Side-chain substitutions in an antibody Fv against a clostridial ferredoxin-type protein

The target was a 4Fe-4S ferredoxin-type domain-containing protein from Clostridia: MVIIDNNYCKGCFLCMHYCPKKIIDKSTNINGKGYAVPYIANPEECSNCKTCELICPELAITVEEGDN

The starting Fv had a heavy chain (HC) and a light chain (LC), each numbered sequentially: VH: QVQLVQSGAEVKKPGASVKVSCKASGYNLYDYFIHWVRQAPGQGLEWMGTITIYVDYINYAQKFQGRVSMTRDTSTSTVYMELSSLRYEDTAVYYCAREDGIDFYSSSKSPIIGLSYWGQGTLVTVSS VL: QSVLTQPASVSGSPGQSITISCTGTSSDVGYFYYVSWYQQHPGKAPKLMIYEESNRASGVSSRFSGSKSGNTASLTISGLQAEDEADYYCFSLLGRFQQVFGGGTKLTVL

Modelled complex:
Amino acid sequence: MVIIDNNYCKGCFLCMHYCPKKIIDKSTNINGKGYAVPYIANPEECSNCKTCELICPELAITVEEGDN
Amino acid sequence: QVQLVQSGAEVKKPGASVKVSCKASGYNLYDYFIHWVRQAPGQGLEWMGTITIYVDYINYAQKFQGRVSMTRDTSTSTVYMELSSLRYEDTAVYYCAREDGIDFYSSSKSPIIGLSYWGQGTLVTVSS
Amino acid sequence: QSVLTQPASVSGSPGQSITISCTGTSSDVGYFYYVSWYQQHPGKAPKLMIYEESNRASGVSSRFSGSKSGNTASLTISGLQAEDEADYYCFSLLGRFQQVFGGGTKLTVL
């Protein structure tokens, strides 16, 4: 399961750029700091590779093993 | 056609700073990540950092943290790399290189993850 | 040195195949993702040959192929030609958006 804490996100979209399954997309939501934020478009296709968690410079993403 | 044109060669003294420009033509700067890579004479390639085009997000190589600054001027489609406190070992050719970025206006889902286009290089010589 | 280890040099005869390795030194300090390969002739800018481990860049000969297994990526050049004599670098994304080139491999065609 991929968890994105929108409060920490600064809208760089590196997670979207580097997702090998290409399942992260931009949302229409703007967080409280004015940044556009990502969301997981097809969570069932996630391979739990943790690339998005490891690359996020704001530590806004957590990948938990088990259910997507 | 995409082109990255860099500023000309520079000669600097130790302790000075240098600012190298990289002008993108043939497409809007908003669609690209720009990497800076240097190569000392007879040596390998060394990644210095990446500037993304969306927010002021910049990632520097740990080795250069505190000495390198990357900036952009979207009105001229130009990216700058400034290296301060120059030493003799900073003598190198400095390259800018483009990686396909995230395009908010396109549904393209397959950017090439690689440095597809390179500038011609800028020789910076540090000598007294 | 680089956390990506390449042999300093490799050689082969015209028509032969060679492989250049690129090995990550530890999974504990970084991750080895999105490997790309660059060819550089003397005095010229590098040229992208392979991206995302195994995809050839536009206009690159099918004699060039890439693969990755575990913590080692490989560039294979079949049917060696004199023009393949160059330096070759691997490049990878590591954790926390750090990126690194391998130390480079000089290919000599004898």

All structures and binding effects described here are model predictions, not experimental findings.

The first design changed HC glycine 101 to arginine and LC leucine 93 to aspartate, and was predicted to bind far less tightly than the starting Fv, which served as the initial reference. HC Gly101 had grazed target His17, while LC Leu93 had packed against target Tyr18 and Ile55. The variant could not be placed reliably on the target. A charge beside that hydrophobic pair or added bulk near His17 could have been responsible.

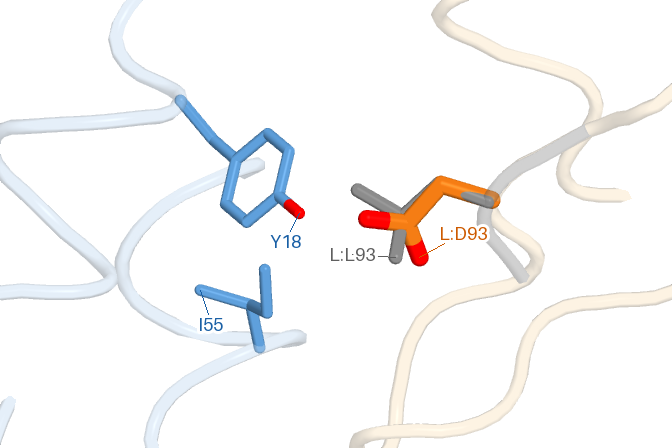
LC leucine 93 to aspartate, overlaid on the earlier pose, with the old side chain gray, the new one orange and target Tyr18 and Ile55 blue. Each close-up shows one of several predicted models, with close polar atoms joined by dashes; the text counts only contacts that most of the models share.

The HC aspartate 100 to glutamate design was dropped, with much poorer predicted binding. HC Asp100 had only brushed target His17, yet one extra methylene left the binding mode uncertain. So slight a contact did not explain the loss, which may reflect a role in shaping CDR-H3.

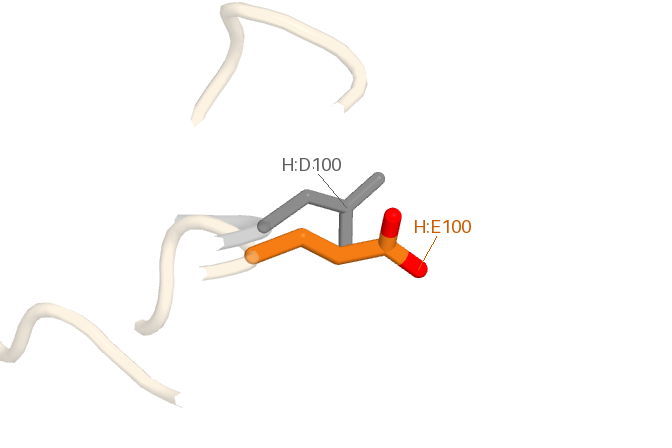
HC aspartate 100 to glutamate, with no target residue near enough to be drawn.

According to the model, HC aspartate 100 to glutamate combined with HC serine 110 to alanine likely diminished binding greatly. HC Ser110 had made marginal contact with target Lys22, and again no dependable complex emerged. Removing its hydroxyl evidently did not rescue the glutamate substitution.

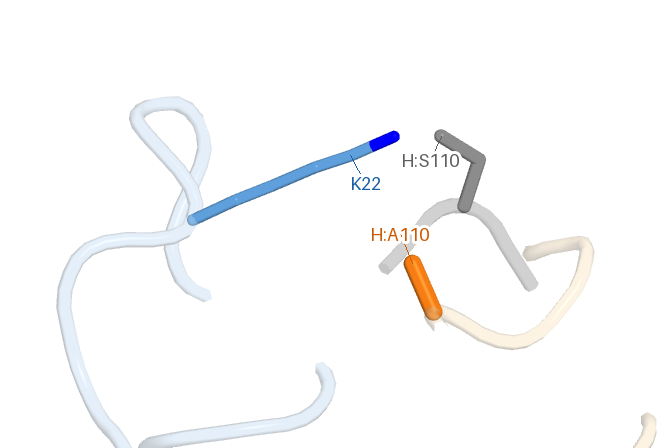
HC serine 110 to alanine, shown with target Lys22.

The LC leucine 93 to isoleucine design was built from the same reference and was the weaker predicted binder. Its position on the target was unresolved. Since isoleucine is also hydrophobic but branches nearer the backbone, the fit against target Tyr18 and Ile55 may depend on leucine's shape.

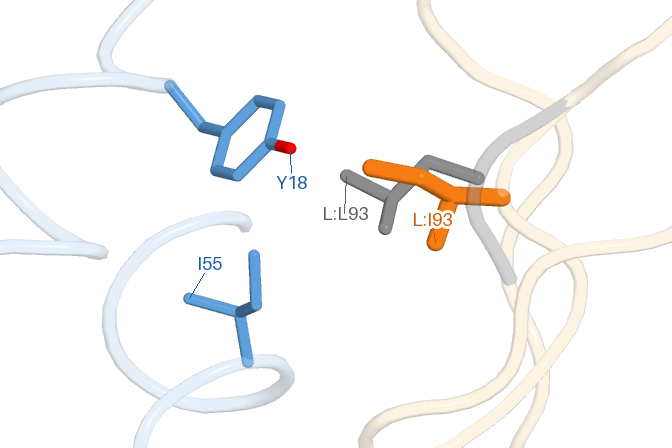
LC leucine 93 to isoleucine, overlaid on the earlier pose beside target Tyr18 and Ile55.

Once HC aspartate 103 to isoleucine was introduced, the Fv became a weaker binder in the model. HC Asp103 had scarcely reached target Lys26, and the variant yielded no trustworthy pose. Loss of a weak charge attraction was one possible cause.

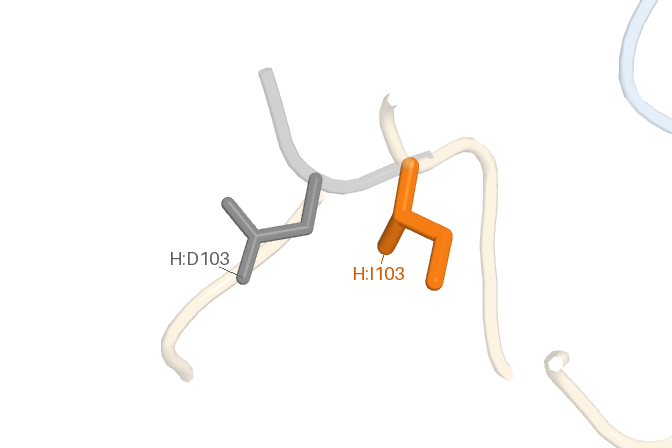
HC aspartate 103 to isoleucine, with no target residue close enough to show.

The design with LC tyrosine 33 to proline and LC glycine 95 to isoleucine was predicted to bind more tightly and became the reference. LC Tyr33 had only skimmed target Cys49 and Thr51, whereas the proline rested against target Pro20. LC Gly95 had lacked a steady partner, and the isoleucine lightly touched target Leu54. Both added nonpolar contact, but their contributions could not be separated.

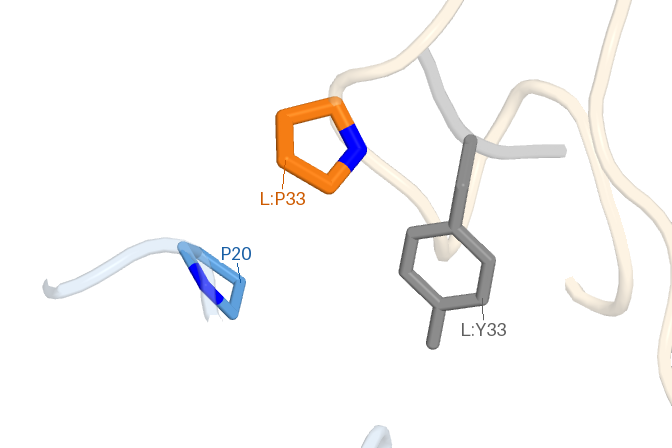
LC tyrosine 33 to proline beside target Pro20, with the old binder overlaid on the new pose.

The design with HC glycine 101 to proline and HC tyrosine 105 to aspartate showed no clear predicted gain or loss and was not retained. HC Pro101 grazed target His17 as glycine had, and neither residue at HC 105 engaged the target steadily. Packing of HC Val55 on target Cys12 and of HC Pro111 on target His17 disappeared without evident net cost.

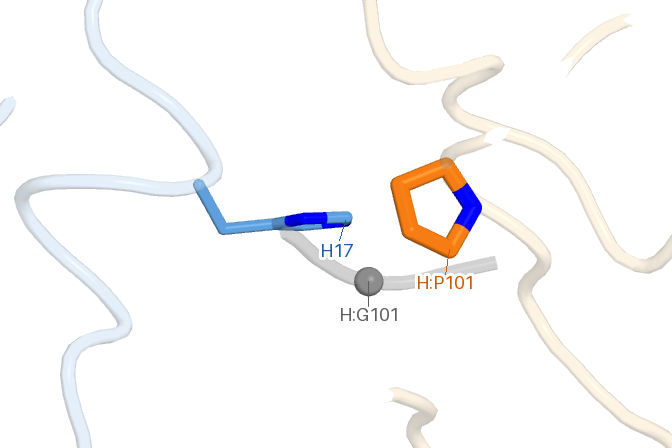
HC glycine 101 to proline near target His17, with the old binder overlaid on the new pose.

The model indicated that HC asparagine 59 to valine likely enhanced binding, and this design became the reference. The asparagine had made no consistent contact, whereas valine packed against target Pro57. HC Tyr57 also gained a hydrogen bond to target Glu58. A compact nonpolar side chain probably suited the proline ring and may have helped seat the nearby tyrosine.

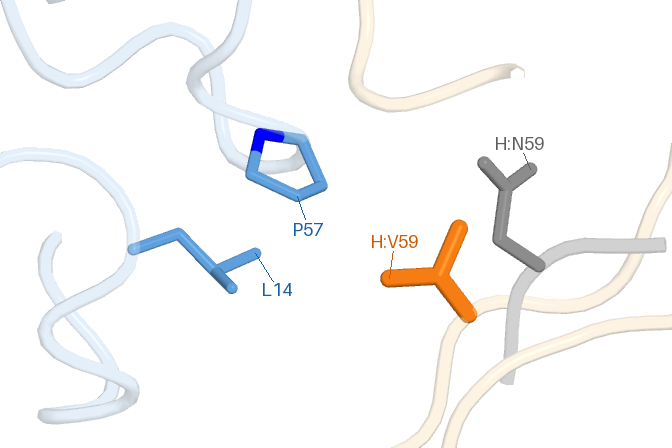
HC asparagine 59 to valine, shown with target Leu14 and Pro57.

A design with HC tyrosine 57 to aspartate and LC leucine 93 to proline was built from this reference and was predicted to be the weaker binder. HC Tyr57 had lain against target Lys10, Cys12 and Pro57 while hydrogen bonding to Glu58. Aspartate kept only the Cys12 packing and brought a like charge close to Glu58. LC Pro93 retained target Tyr18 but lost Ile55. The hydrogen bond from HC Glu99 to target Tyr18 and the packing of LC Tyr31 on target Cys49 also disappeared. Repulsion and reduced packing plausibly both contributed.

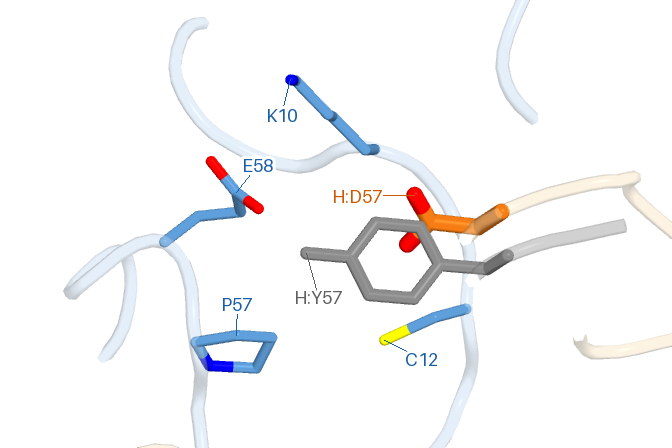
HC tyrosine 57 to aspartate, shown with target Lys10, Cys12, Pro57 and Glu58.

With LC tyrosine 34 changed to phenylalanine, predicted binding became neither appreciably tighter nor weaker, and the reference stood. The ring still lay against target Tyr18, but the hydrogen bond to that residue's backbone was gone. This suggested that the ring mattered more than the hydroxyl.

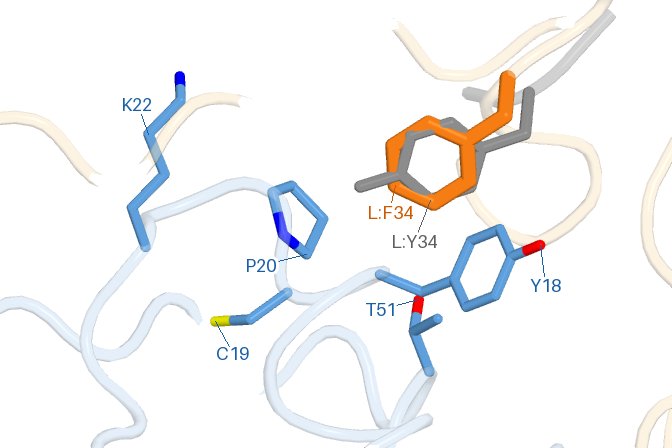
LC tyrosine 34 to phenylalanine, shown with target Tyr18, Cys19, Pro20, Lys22 and Thr51.

The design with HC tyrosine 57 to histidine and HC glycine 101 to valine was computed to bind less tightly than the reference. Histidine preserved the packing on target Lys10, Cys12 and Pro57 and the hydrogen bond to Glu58, while valine made fuller contact with target His17. HC Tyr54 and HC Val55 also gained contacts with target Phe13 and Tyr35, respectively. These contacts did not account for the decline.

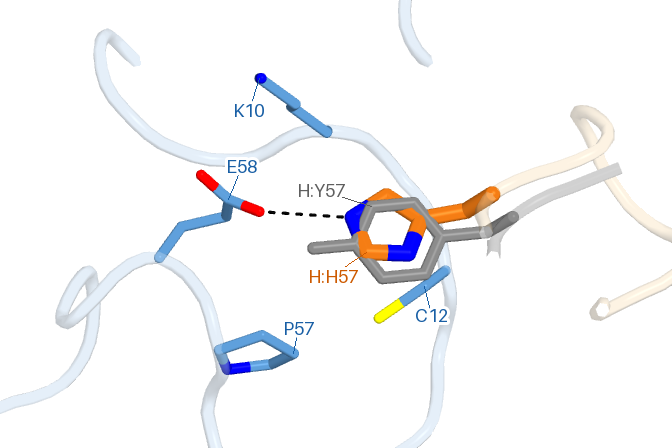
HC tyrosine 57 to histidine, shown with target Lys10, Cys12, Pro57 and Glu58.

The design with HC tyrosine 57 to histidine alone was dropped, as its predicted binding was far worse. Its contact partners again matched those of tyrosine, so the cause was unclear, although the smaller, more polar ring may have covered them less well. The milder loss in the preceding design hinted that HC Val101 had partly compensated.

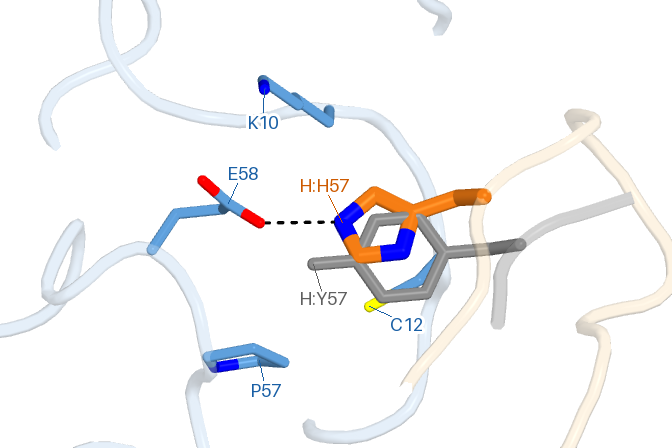
HC tyrosine 57 to histidine as a single substitution, beside target Lys10, Cys12, Pro57 and Glu58.

By the model's estimate, HC valine 59 to leucine together with HC glycine 101 to leucine likely diminished binding. HC Leu59 still met target Pro57, and HC Leu101 packed against target His17, which glycine had hardly reached. Either larger side chain may have fitted poorly, but the contacts did not show which.

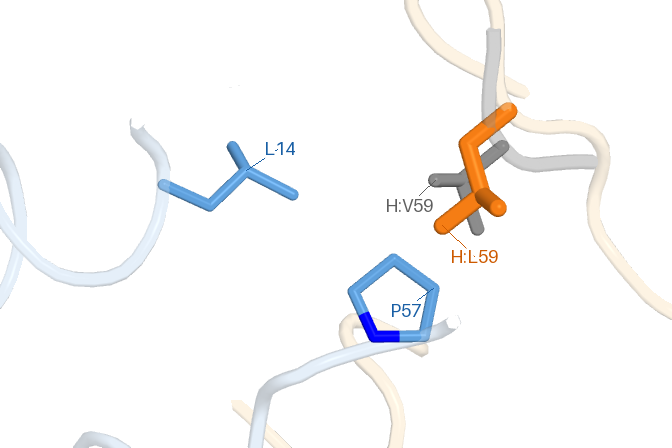
HC valine 59 to leucine, shown with target Leu14 and Pro57.

The LC arginine 96 to proline design, also built from the reference, was the weaker binder in the prediction. LC Arg96 had formed a backbone-to-backbone hydrogen bond with target Leu54 and packed against target Leu59. Proline kept only a glancing contact with Leu54, perhaps because it lacks a backbone NH and constrains the loop. Target Tyr18 also lost its hydrogen bond with HC Glu99 and gained one with LC Gln99.

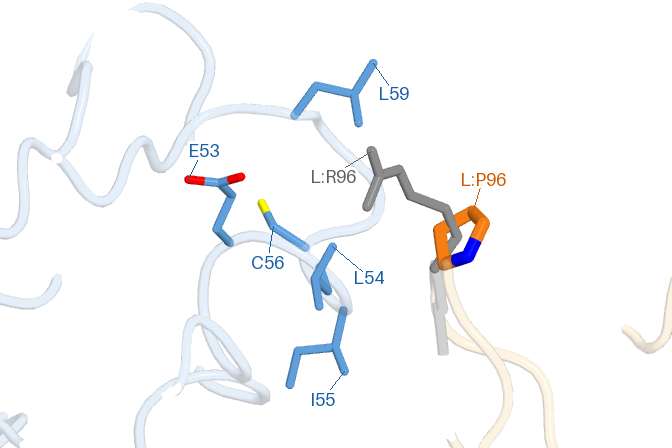
LC arginine 96 to proline, shown with target Glu53, Leu54, Ile55, Cys56 and Leu59.

Once LC tyrosine 31 to arginine and LC arginine 96 to leucine were introduced, the Fv became a tighter predicted binder and replaced the reference. LC Arg31 kept the packing on target Leu54 but gave up tyrosine's contacts with target Cys49, including a hydrogen bond to its backbone. LC Leu96 preserved both the backbone bond to target Leu54 and the contact with Leu59. Leucine may have suited that nonpolar neighbour better than arginine, but no new contact explained the gain and neither substitution was tested alone.

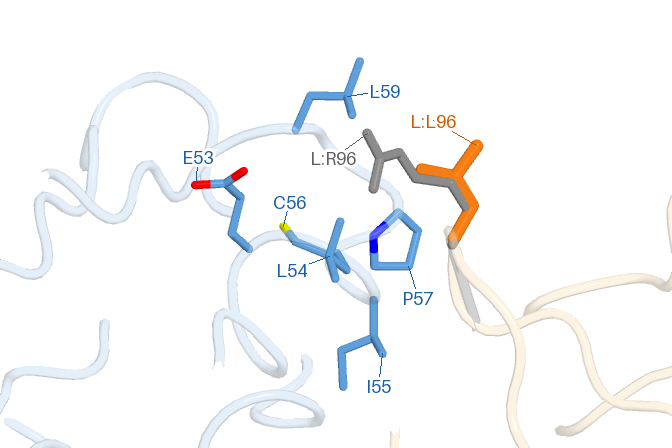
LC arginine 96 to leucine, shown with target Glu53, Leu54, Ile55, Cys56, Pro57 and Leu59.

The LC phenylalanine 97 to leucine design was predicted to bind far less tightly than the reference. LC Phe97 had packed against target Leu14 and Tyr18 and shared a backbone hydrogen bond with target Ile55. Leucine touched all three but lost that bond. HC Glu99 gained packing on target His17 while losing its bond to Tyr18, and HC Tyr57 no longer packed against target Glu58. The aromatic ring may therefore have helped align both chains on the target.

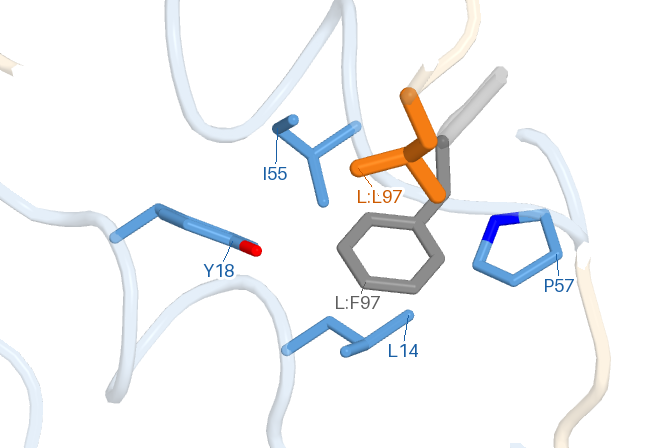
LC phenylalanine 97 to leucine, shown with target Leu14, Tyr18, Ile55 and Pro57.

The design with HC phenylalanine 33 to tryptophan and LC tyrosine 34 to phenylalanine was dropped for poorer predicted binding. HC Trp33 contacted target Leu14 and His17 as phenylalanine had, while LC Phe34 kept its packing on target Tyr18 without the hydrogen bond. Because the LC substitution had been roughly neutral in an earlier reference, the bulkier tryptophan was the likelier cause.

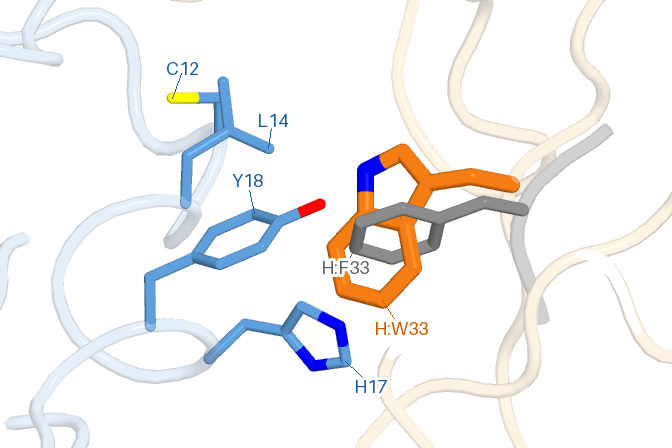
HC phenylalanine 33 to tryptophan, shown with target Cys12, Leu14, His17 and Tyr18.

The best design overall carried HC asparagine 59 to valine and, in the LC, tyrosine 31 to arginine, tyrosine 33 to proline, glycine 95 to isoleucine and arginine 96 to leucine. It was predicted to bind far better than the starting Fv, with a confidently modelled interface.

Its sequence was: VH: QVQLVQSGAEVKKPGASVKVSCKASGYNLYDYFIHWVRQAPGQGLEWMGTITIYVDYIVYAQKFQGRVSMTRDTSTSTVYMELSSLRYEDTAVYYCAREDGIDFYSSSKSPIIGLSYWGQGTLVTVSS VL: QSVLTQPASVSGSPGQSITISCTGTSSDVGRFPYVSWYQQHPGKAPKLMIYEESNRASGVSSRFSGSKSGNTASLTISGLQAEDEADYYCFSLLILFQQVFGGGTKLTVL

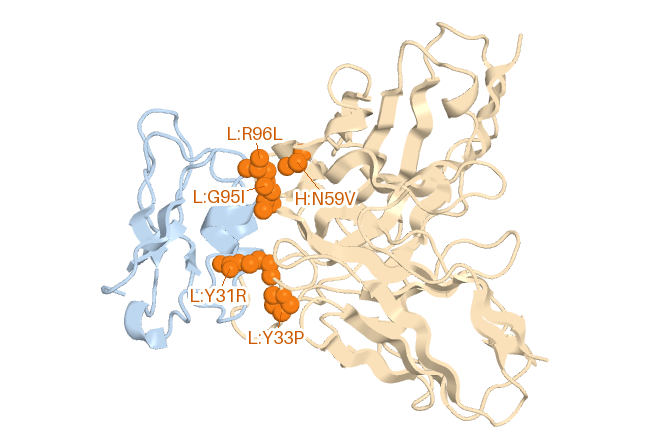
The whole final complex, with the target pale blue, the binder pale orange and side chains that differ from the start as orange spheres.

The predictions favored largely nonpolar coverage of two target regions. Around target Leu14, His17 and Tyr18, they favored phenylalanine at LC 97 and probably HC 33, leucine at LC 93 and an aromatic ring at LC 34. HC Glu99 hydrogen bonded to His17 and Tyr18, while HC Ile102, Phe104, Pro111 and Ile113 added packing nearby. Along target Leu54 to Leu59, they favored tyrosine at HC 57, valine at HC 59 and backbone hydrogen bonds from LC 96 and 97. LC Pro33 with Ile95, and LC Arg31 with Leu96, were supported only as pairs.

The predictions argued against glutamate at HC 100, isoleucine at HC 103, proline at LC 96, replacing LC Leu93, and smaller side chains at HC 57 or LC 97. Every design seen to lose the bond between HC Glu99 and target Tyr18 was a weaker predicted binder, and extra contacts alone did not ensure a gain.